# Redesigning an antibody Fv against a DUF3224 domain protein, edit by edit

The target is a DUF3224 domain-containing protein from the Terrabacteria group. The binder is an antibody Fv, made of a heavy chain (VH) and a light chain (VL).

Target: MTTTHATGTVASTSWEEAEYSEAEGHAKLTQAHVTNRYQGEIEGDGTLEYLMAYENDEHATFIGMERITGRLGGRSGSFVLQHHGTYHDGIVTGAWSVVSGSGRGELLQLSGAGGYRWEGRADGTMPFTLDYSLDEPA

Starting binder: VH: EVQLVQSGAEVKKPGESLRISCKGSGYIFTDYVISWVRQMPGKGLEWMGRIYISNSKINYSPSFQGHVTLSADKSISTAYLQWSSLKASDTAIYYCARGAVLWGGVLESWGQGTLVTVSS VL: DIQMTQSPSSLSASVGDRVTITCRASQSIRKYLNWYQQKPGKAPKLLIYAATSLQSGVPSRFSGRLSGTDFTLTISSLQPEDFATYYCQQFRRNSWTFGQGTKVEIK

Folding the sequences together gives this model.
């Protein structure tokens, strides 16, 4: 089994977030509809849904599902990433994994995990990693 | 190189309509937010509003809500600021500026400005 | 809206002087404040973002600092090209606001 290390950057190209539950003294819950542009060893677009739980304006926990369409390591197709992470004082720390069986096109056997960390950039880009494997060609 | 090129100066009379433009180049126009900023003669900067190009979502400053209209044409990478009926108090320089979606309030690149003069 | 109060409104200085401009927010904005430079007849130029981060291509004589709701822009050794008007701008919430500006003039 060979694991390939992919890196690059991602930037959100739209972000629509709405509260669906709030109360004074309780976590604010939101849903965010997000689109992303990937550059580097992932090249393509993502459509992402986050659920966010805010302890306060500077502390949140999130989960999400993202479908990416484009290329991974030169292979064309699509796949789904499951996200989870935290936002803490302007720093985003996320982990993701490939949803089993979600690969399409040249990515049918795709598995993998990785993450991202954002500490603030004026251009809105965030570095990512994905360590992935293709067990057998489709 | 990122560039925002605005339409030329305008001389108008009160009551006339006007649309000024801001054309982006050197980047993927639909990935960003365009803000508009007013500077009245001898005064400071005022944020008017923003448009998210990818989904056409618009947010206006409370001071400008209902007074101007923002729009964009993705096919020609151009954002617009529009008045249906100009007033003399609209005399100002108007800037467009680009920001990233998540930190759209960091106005990293600016157009050259469009002078709009409204007088009888 | 969050009000940004800049001081001074203007100042006179000589080449080589250390110049400090202050901006105070009417409520907490954490680090979500930018500084811009504007020369006559020109568009504003981003200098500092997120209170302390220097924009690419901006000289290191410019620096930003925050303490609570007070923000400062410092020019460590004023150069001839630094005579301009400086604006702070908050982006903490959905409605962004500028300070009224500080004009830096030749003494």
């Amino acid at each position: 089994m060979t694991t390939t290390h992919a890196t690059g950057t991602v930037a959100s190209t739209s972000w629509e977030e709405a509260e669906y539950s709030e109360a004074e003294g309780h976590a604010k819950l939101t849903q965010a509809h997000v689109t992303n542009r990937y550059q580097g060893e992932i090249e393509g677009d993502g459509t992402l849904e986050y659920l966010m739980a805010y302890e306060n304006d500077e502390h949140a926990t999130f989960i999400g599902m993202e479908r990416i369409t484009g290329r991974l390591g030169g292979r064309s197709g699509s796949f789904v990433l499951q996200h989870h992470g935290t936002y803490h004082d302007g720093i985003v720390t996320g982990a993701w994994s490939v949803v089993s069986g979600s690969g399409r096109g040249e990515l049918l056997q795709l598995s993998g995990a990785g993450g991202y960390r954002w500490e603030g950039r004026a251009d809105g880009t965030m570095p990512f990693t994905l360590d992935y494997s293709l067990d057998e060609p489709a | 190189e990122v560039q925002l090129v605005q339409s030329g100066a305008e001389v108008k009379k009160p009551g006339e309509s006007l649309r000024i433009s801001c054309k982006g180049s050197g980047y993927i126009f639909t990935d960003y937010v365009i803000s508009w900023v007013r500077q009245m003669p001898g005064k400071g900067l005022e944020w008017m509003g923003r448009i998210y190009i990818s989904n056409s979502k618009i947010n206006y400053s409370p001071s400008f809500q209902g007074h101007v209209t923002l729009s964009a044409d993705k096919s020609i990478s151009t954002a617009y600021l529009q008045w249906s009926s100009l007033k003399a108090s609209d005399t100002a320089i108007y800037y467009c500026a680009r920001g990233a979606v998540l930190w759209g309030g960091v106005l990293e690149s600016w157009g050259q400005g469009t002078l709009v003069t409204v007088s009888s | 809206d969050i009000q940004m109060t800049q001081s001074p409104s203007s100042l006179s200085a000589s080449v080589g002087d250390r110049v400090t401009i202050t901006c105070r927010a009417s409520q907490s904005i954490r680090k979500y404040l930018n500084w811009y430079q504007q020369k006559p007849g020109k568009a504003p130029k981003l200098l500092i973002y997120a209170a302390t981060s220097l924009q690419s291509g901006v000289p290191s004589r410019f620096s930003g600092r925050l303490s609570g709701t007070d923000f400062t822009l410092t020019i460590s050794s004023l150069q001839p090209e630094d005579f301009a008007t400086y604006y702070c701008q908050q982006f903490r919430r959905n409605s962004w606001t500028f300070g009224q500006g500080t004009k830096v003039e030749i003494k």

Residue numbers run sequentially along each chain as shown, not by an antibody numbering scheme. The structures are computer models, and whether each edit helps or hurts binding is likewise a computed prediction, not a measurement.

The site on the target has several characters. One strand offers small polar residues, S12, T13 and S14, followed by W15 and E16. Nearby R37 supplies a positive charge. Loops carry the acids D57, E58 and D89, and another stretch runs through W118, E119, G120, R121 and A122.

In the starting model, VH covers the strand and R37. D31 forms a salt bridge with R37, S54 hydrogen-bonds to the backbone of T13, and N55 hydrogen-bonds to E16. In CDR-H3, V101 and L102 lie along the strand while W103 rests on W118, G120 and R121. VL faces the acids with R30, R92 and R93. Each variant below changes the incumbent, the best design so far.

## VH D31→R

Replacing D31 in CDR-H1 with arginine is strongly disfavored by the calculation, so the incumbent stays. D31 sits against T13 and pairs with R37 of the target. The variant yields no reliable binding model, so its new contacts can't be read. A likely reason is charge: arginine brings a second positive group to a place where the target already has one.

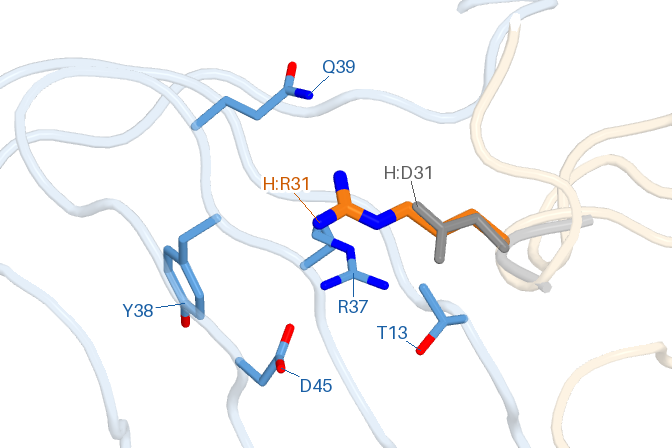
VH D31→R laid onto the earlier design's pose, with the old side chain gray, the new one orange, and target residues including T13 and R37 blue. Throughout, dashed lines are the polar contacts of just the one model drawn; the text follows the consensus of the predictions, so the two can differ.

## VH D31→N, VH L102→A and VL R30→H

This variant combines three edits, and the calculation strongly disfavors the set. The incumbent is unchanged. Asparagine removes the charge that D31 offers R37, alanine trims a side chain resting on S12 and W15, and histidine replaces an arginine paired with E58 and D89. All three plausibly weaken existing contacts, but the model is unreliable and the edits came together, so none can be singled out.

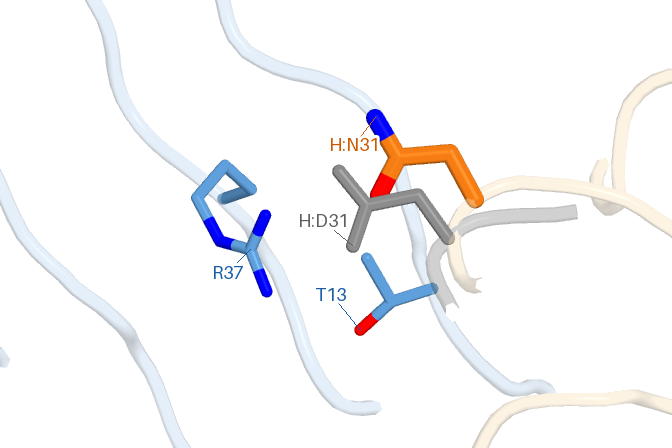
VH D31→N beside T13 and R37 of the target.

## VH Y52→Q

Exchanging Y52 in CDR-H2 for glutamine is favored by the calculation, and the variant becomes the incumbent. Y52 has no lasting contact with the target. Q52 lies against S14, and its side chain hydrogen-bonds to the backbone of W15. The modelled gain comes despite losses elsewhere: N55 gives up its hydrogen bond to E16, and VL R92 its salt bridge with D57. A polar, flexible side chain probably suits this exposed strand better than an aromatic ring.

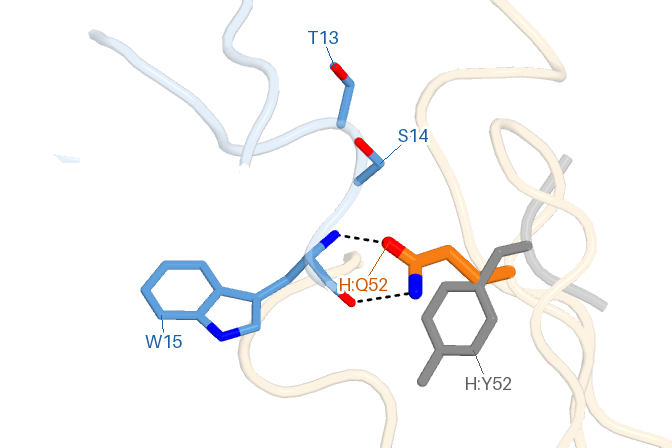
VH Y52→Q beside T13, S14 and W15 of the target.

## VH D31→E

Here D31 becomes glutamate, which keeps the charge and adds length. The calculation disfavors it, plainly though not drastically, and the incumbent holds. E31 still touches T13 and still pairs with R37, but I28 no longer rests on R37. V101, V106 and VL Y49 each pick up a contact, which evidently doesn't compensate. Charge alone seems not to be enough; the shorter acid probably fits better.

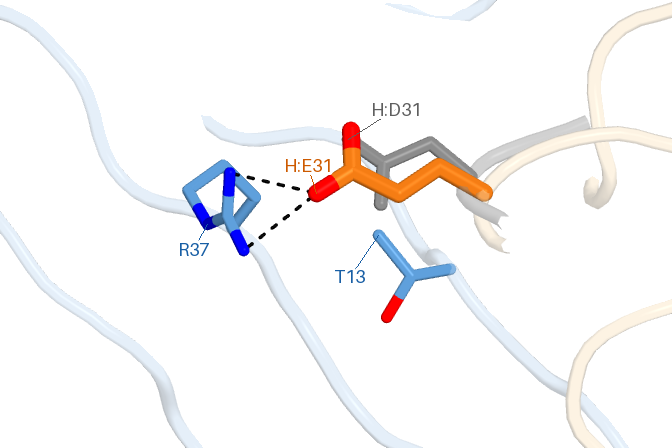
VH D31→E beside T13 and R37 of the target.

## VL K31→E

Swapping K31 in CDR-L1 for glutamate reverses its charge, yet the calculation scarcely distinguishes the variant from the incumbent, which is kept. K31 only brushes the target's E119, and E31 makes no lasting contact. VL R30 also loses its packing against E58, while VH V106 gains a contact with A122. Lysine's contact was slight to begin with, which may be why losing it costs so little.

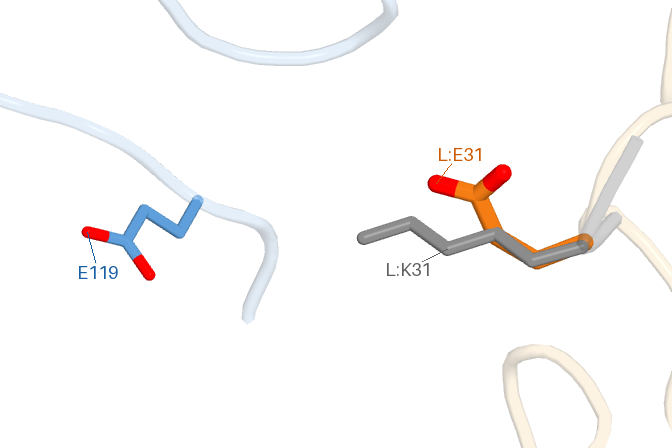
VL K31→E beside E119 of the target.

## VL Y32→M

Changing Y32, also in CDR-L1, to methionine is neither favored nor disfavored by the calculation, and the incumbent remains. In the incumbent's model, Y32 grazes Y87 and G90 of the target. M32 has no lasting contact, and R30 again loses its packing against E58. The tyrosine's light touch appears to contribute little here.

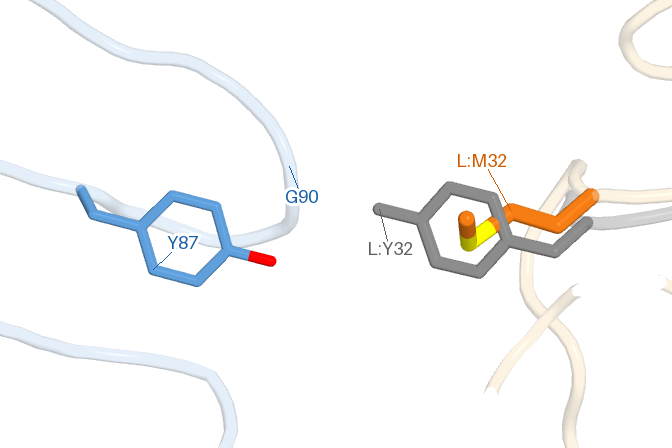
VL Y32→M beside Y87 and G90 of the target.

## VH D31→M

Methionine in place of D31 is strongly disfavored by the calculation, leaving the incumbent as it was. The aspartate touches T13 and R37 and forms a salt bridge with the latter. Methionine is uncharged and can't replace that bridge, which probably explains much of the predicted loss. No dependable model of the variant is available to show more.

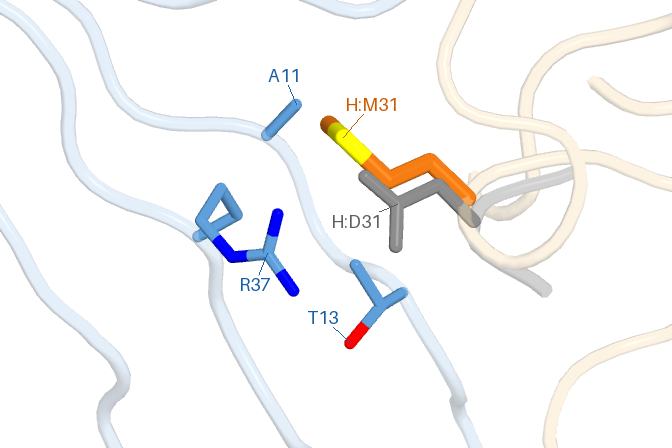
VH D31→M beside A11, T13 and R37 of the target.

## VH S54→P, VH V101→A and VL R30→G

Three edits arrive together again, and the combination is strongly disfavored by the calculation. The incumbent carries on. Proline replaces a serine that hydrogen-bonds to the backbone of T13, alanine shortens a valine resting on S12, T13 and S14, and glycine removes the arginine side chain that pairs with E58 and D89. Any of these losses could matter, but the set can't say which does, and the variant has no trustworthy pose.

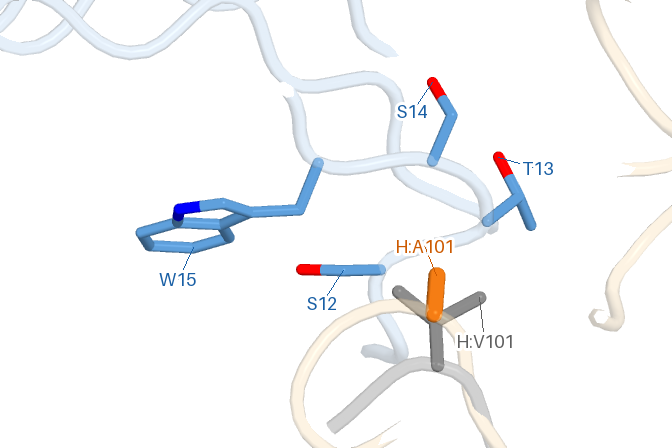
VH V101→A beside S12, T13, S14 and W15 of the target.

## VH N55→Y

Turning N55 in CDR-H2 into tyrosine is disfavored by the calculation, so the incumbent stands. N55 lightly touches S14, W15 and E16, whereas Y55 settles more firmly against E16. The variant therefore gains a contact and still ranks lower. The contacts don't explain this; the ring's bulk may be poorly accommodated.

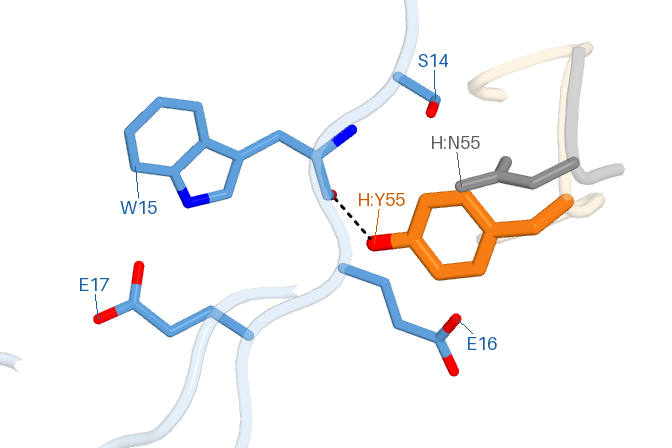
VH N55→Y beside S14, W15, E16 and E17 of the target.

## VH T30→N

Asparagine at T30 in CDR-H1 leaves the prediction essentially level, and the incumbent is retained. Both residues merely skim T13. V106 gains packing on A122 and VL Y49 on R121, without a discernible benefit. One small polar residue stands in for another at the margin of the interface, so a muted response is unsurprising.

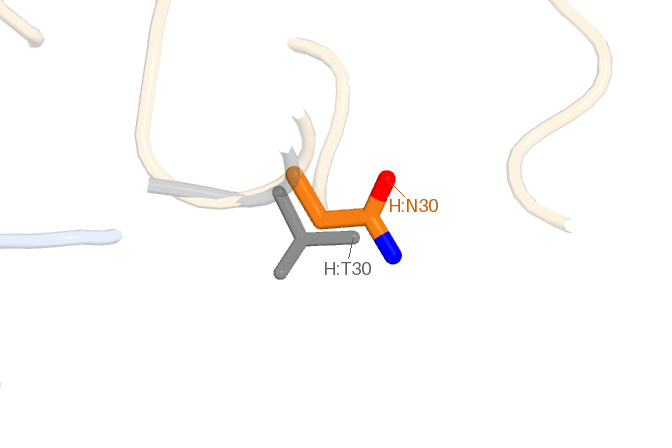
VH T30→N, with no target residue close enough to be drawn.

## VH S54→G

Reducing S54 to glycine is favored by the calculation, and the variant takes over as incumbent. On paper it gives something up: the serine's hydrogen bond to the backbone of T13 disappears, and G54 only grazes that residue. In exchange, neighboring N55 now rests on S14. Glycine's small size may let the loop sit better, but the contacts alone don't account for the improvement.

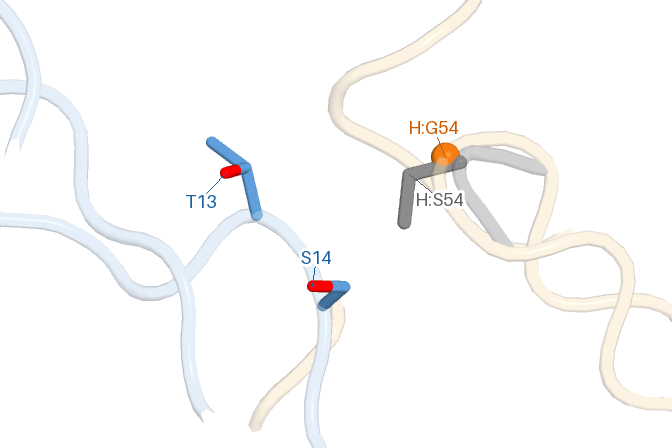
VH S54→G beside T13 and S14 of the target.

## VH Q52→Y

This edit returns position 52 to tyrosine, now alongside G54, and the calculation strongly disfavors it. The incumbent keeps Q52. Glutamine's packing on S14 and W15 and its hydrogen bond to the backbone of W15 both vanish, and Y52 finds no lasting contact. N55 regains its hydrogen bond to E16, but W103 loses its packing on R121. Again, a polar side chain appears to suit this spot better than an aromatic one.

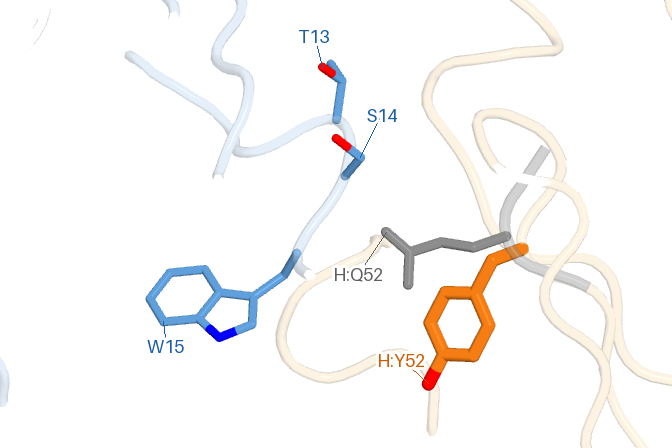
VH Q52→Y beside T13, S14 and W15 of the target.

## VH N55→H

Histidine in place of N55 is strongly disfavored by the calculation, and the incumbent is unchanged. Locally the edit looks attractive, since H55 keeps the packing on S14 and adds a hydrogen bond to it. However, Q52 loses its hydrogen bond to the backbone of W15. The larger ring may disturb its neighbor, though that one loss hardly explains so large a predicted drop.

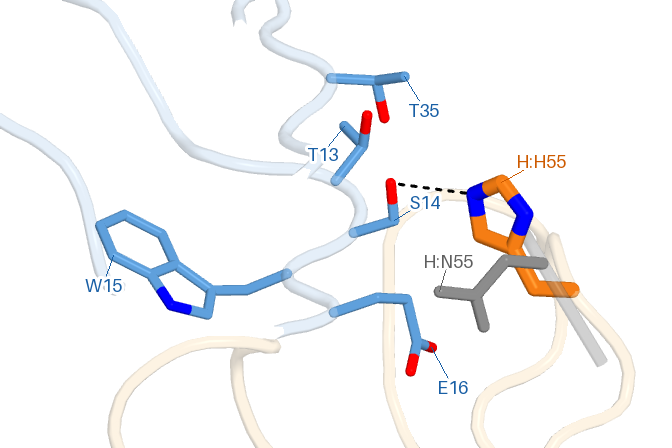
VH N55→H beside T13, S14, W15, E16 and T35 of the target.

## VH G104→P

Putting proline at G104 in CDR-H3 is favored by the calculation, and the variant becomes the incumbent. Neither residue has a lasting contact with the target, and VL Y32 even loses a hydrogen bond to Y87. Contacts therefore don't explain the gain. Proline is more rigid than glycine, so it may help hold the loop in a suitable shape.

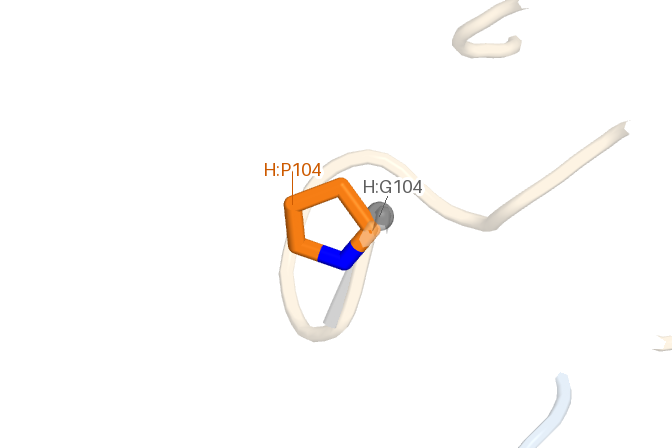
VH G104→P, with no target residue close enough to be drawn.

## VH L102→R, VH E108→N and VL K31→R

These three edits are favored together by the calculation, and the variant becomes the incumbent. L102 rests on S12, W15 and W118; R102 gives up W15, reaches M126 and hydrogen-bonds to S12. E108 only brushes A122 and D123, while N108 hydrogen-bonds to the backbone of A122. VL R31 gains a hydrogen bond to the backbone of E119, which K31 merely grazed. New polar contacts plausibly help, but the shares can't be separated.

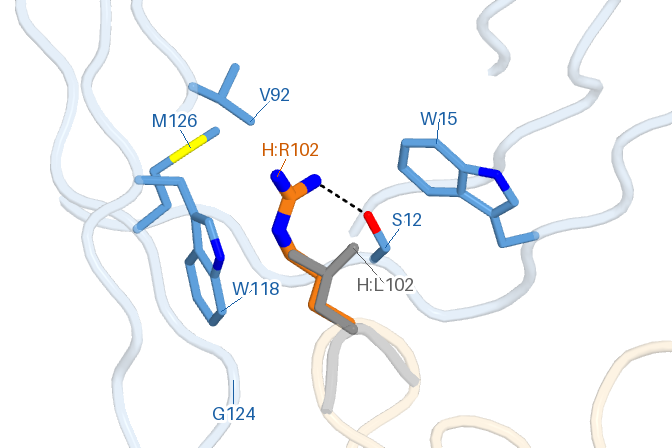
VH L102→R beside S12, W15, V92, W118, G124 and M126 of the target.

## The overall best

That incumbent is the best design overall, and the calculation strongly favors it over the starting binder. It carries Y52→Q, S54→G, L102→R, G104→P and E108→N in VH, and K31→R in VL.

Final binder: VH: EVQLVQSGAEVKKPGESLRISCKGSGYIFTDYVISWVRQMPGKGLEWMGRIQIGNSKINYSPSFQGHVTLSADKSISTAYLQWSSLKASDTAIYYCARGAVRWPGVLNSWGQGTLVTVSS VL: DIQMTQSPSSLSASVGDRVTITCRASQSIRRYLNWYQQKPGKAPKLLIYAATSLQSGVPSRFSGRLSGTDFTLTISSLQPEDFATYYCQQFRRNSWTFGQGTKVEIK

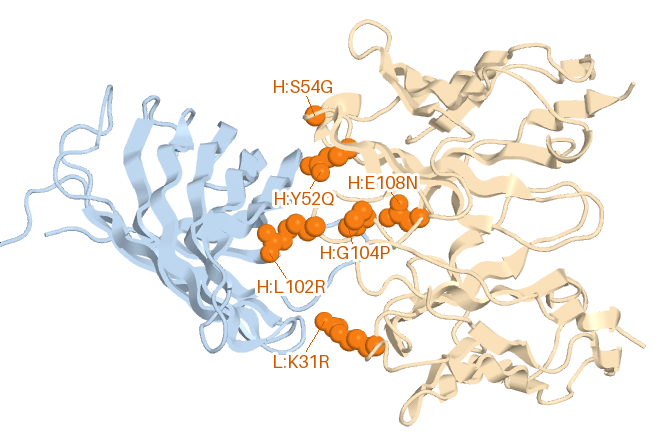
The whole final complex, with the target pale blue, the binder pale orange, and the side chains that differ from the start shown as orange spheres.

## What this target wants from a binder

The clearest lesson is at VH 31, facing R37. The predictions favor a short acid: arginine and methionine each fare far worse alone, and glutamate falls behind even with the salt bridge intact. Asparagine was tried only in a failing set.

Along the S12 to E16 strand, VH 52 favors glutamine, which reaches the backbone of W15; tyrosine loses to it in both comparisons. At VH 55, asparagine is preferred to tyrosine and histidine, even though both make contacts, so bulky rings there are best avoided. Glycine is favored at VH 54, while proline there remains unresolved because it was tested only in combination.

In CDR-H3, proline at 104 is favored, perhaps for loop shape. Arginine at 102 and asparagine at 108 belong to a favored set, as does arginine at VL 31, so their individual worth is uncertain. V101 and W103 supply steady modelled packing on the strand and around W118, but neither was tested alone.

On the light chain, R30, R92 and R93 match the acids D57, E58 and D89. Keeping positive charge there is sensible chemistry, though R30 was changed only within failing sets and the other two never were. VL 32 tolerates methionine, and VL 31 tolerated glutamate in an earlier background, so these look like more forgiving places to explore.

Finally, a new contact is no guarantee of a better prediction. What the predictions favor is protecting the D31 pairing and the Q52 contact first, then seeking polar additions around them.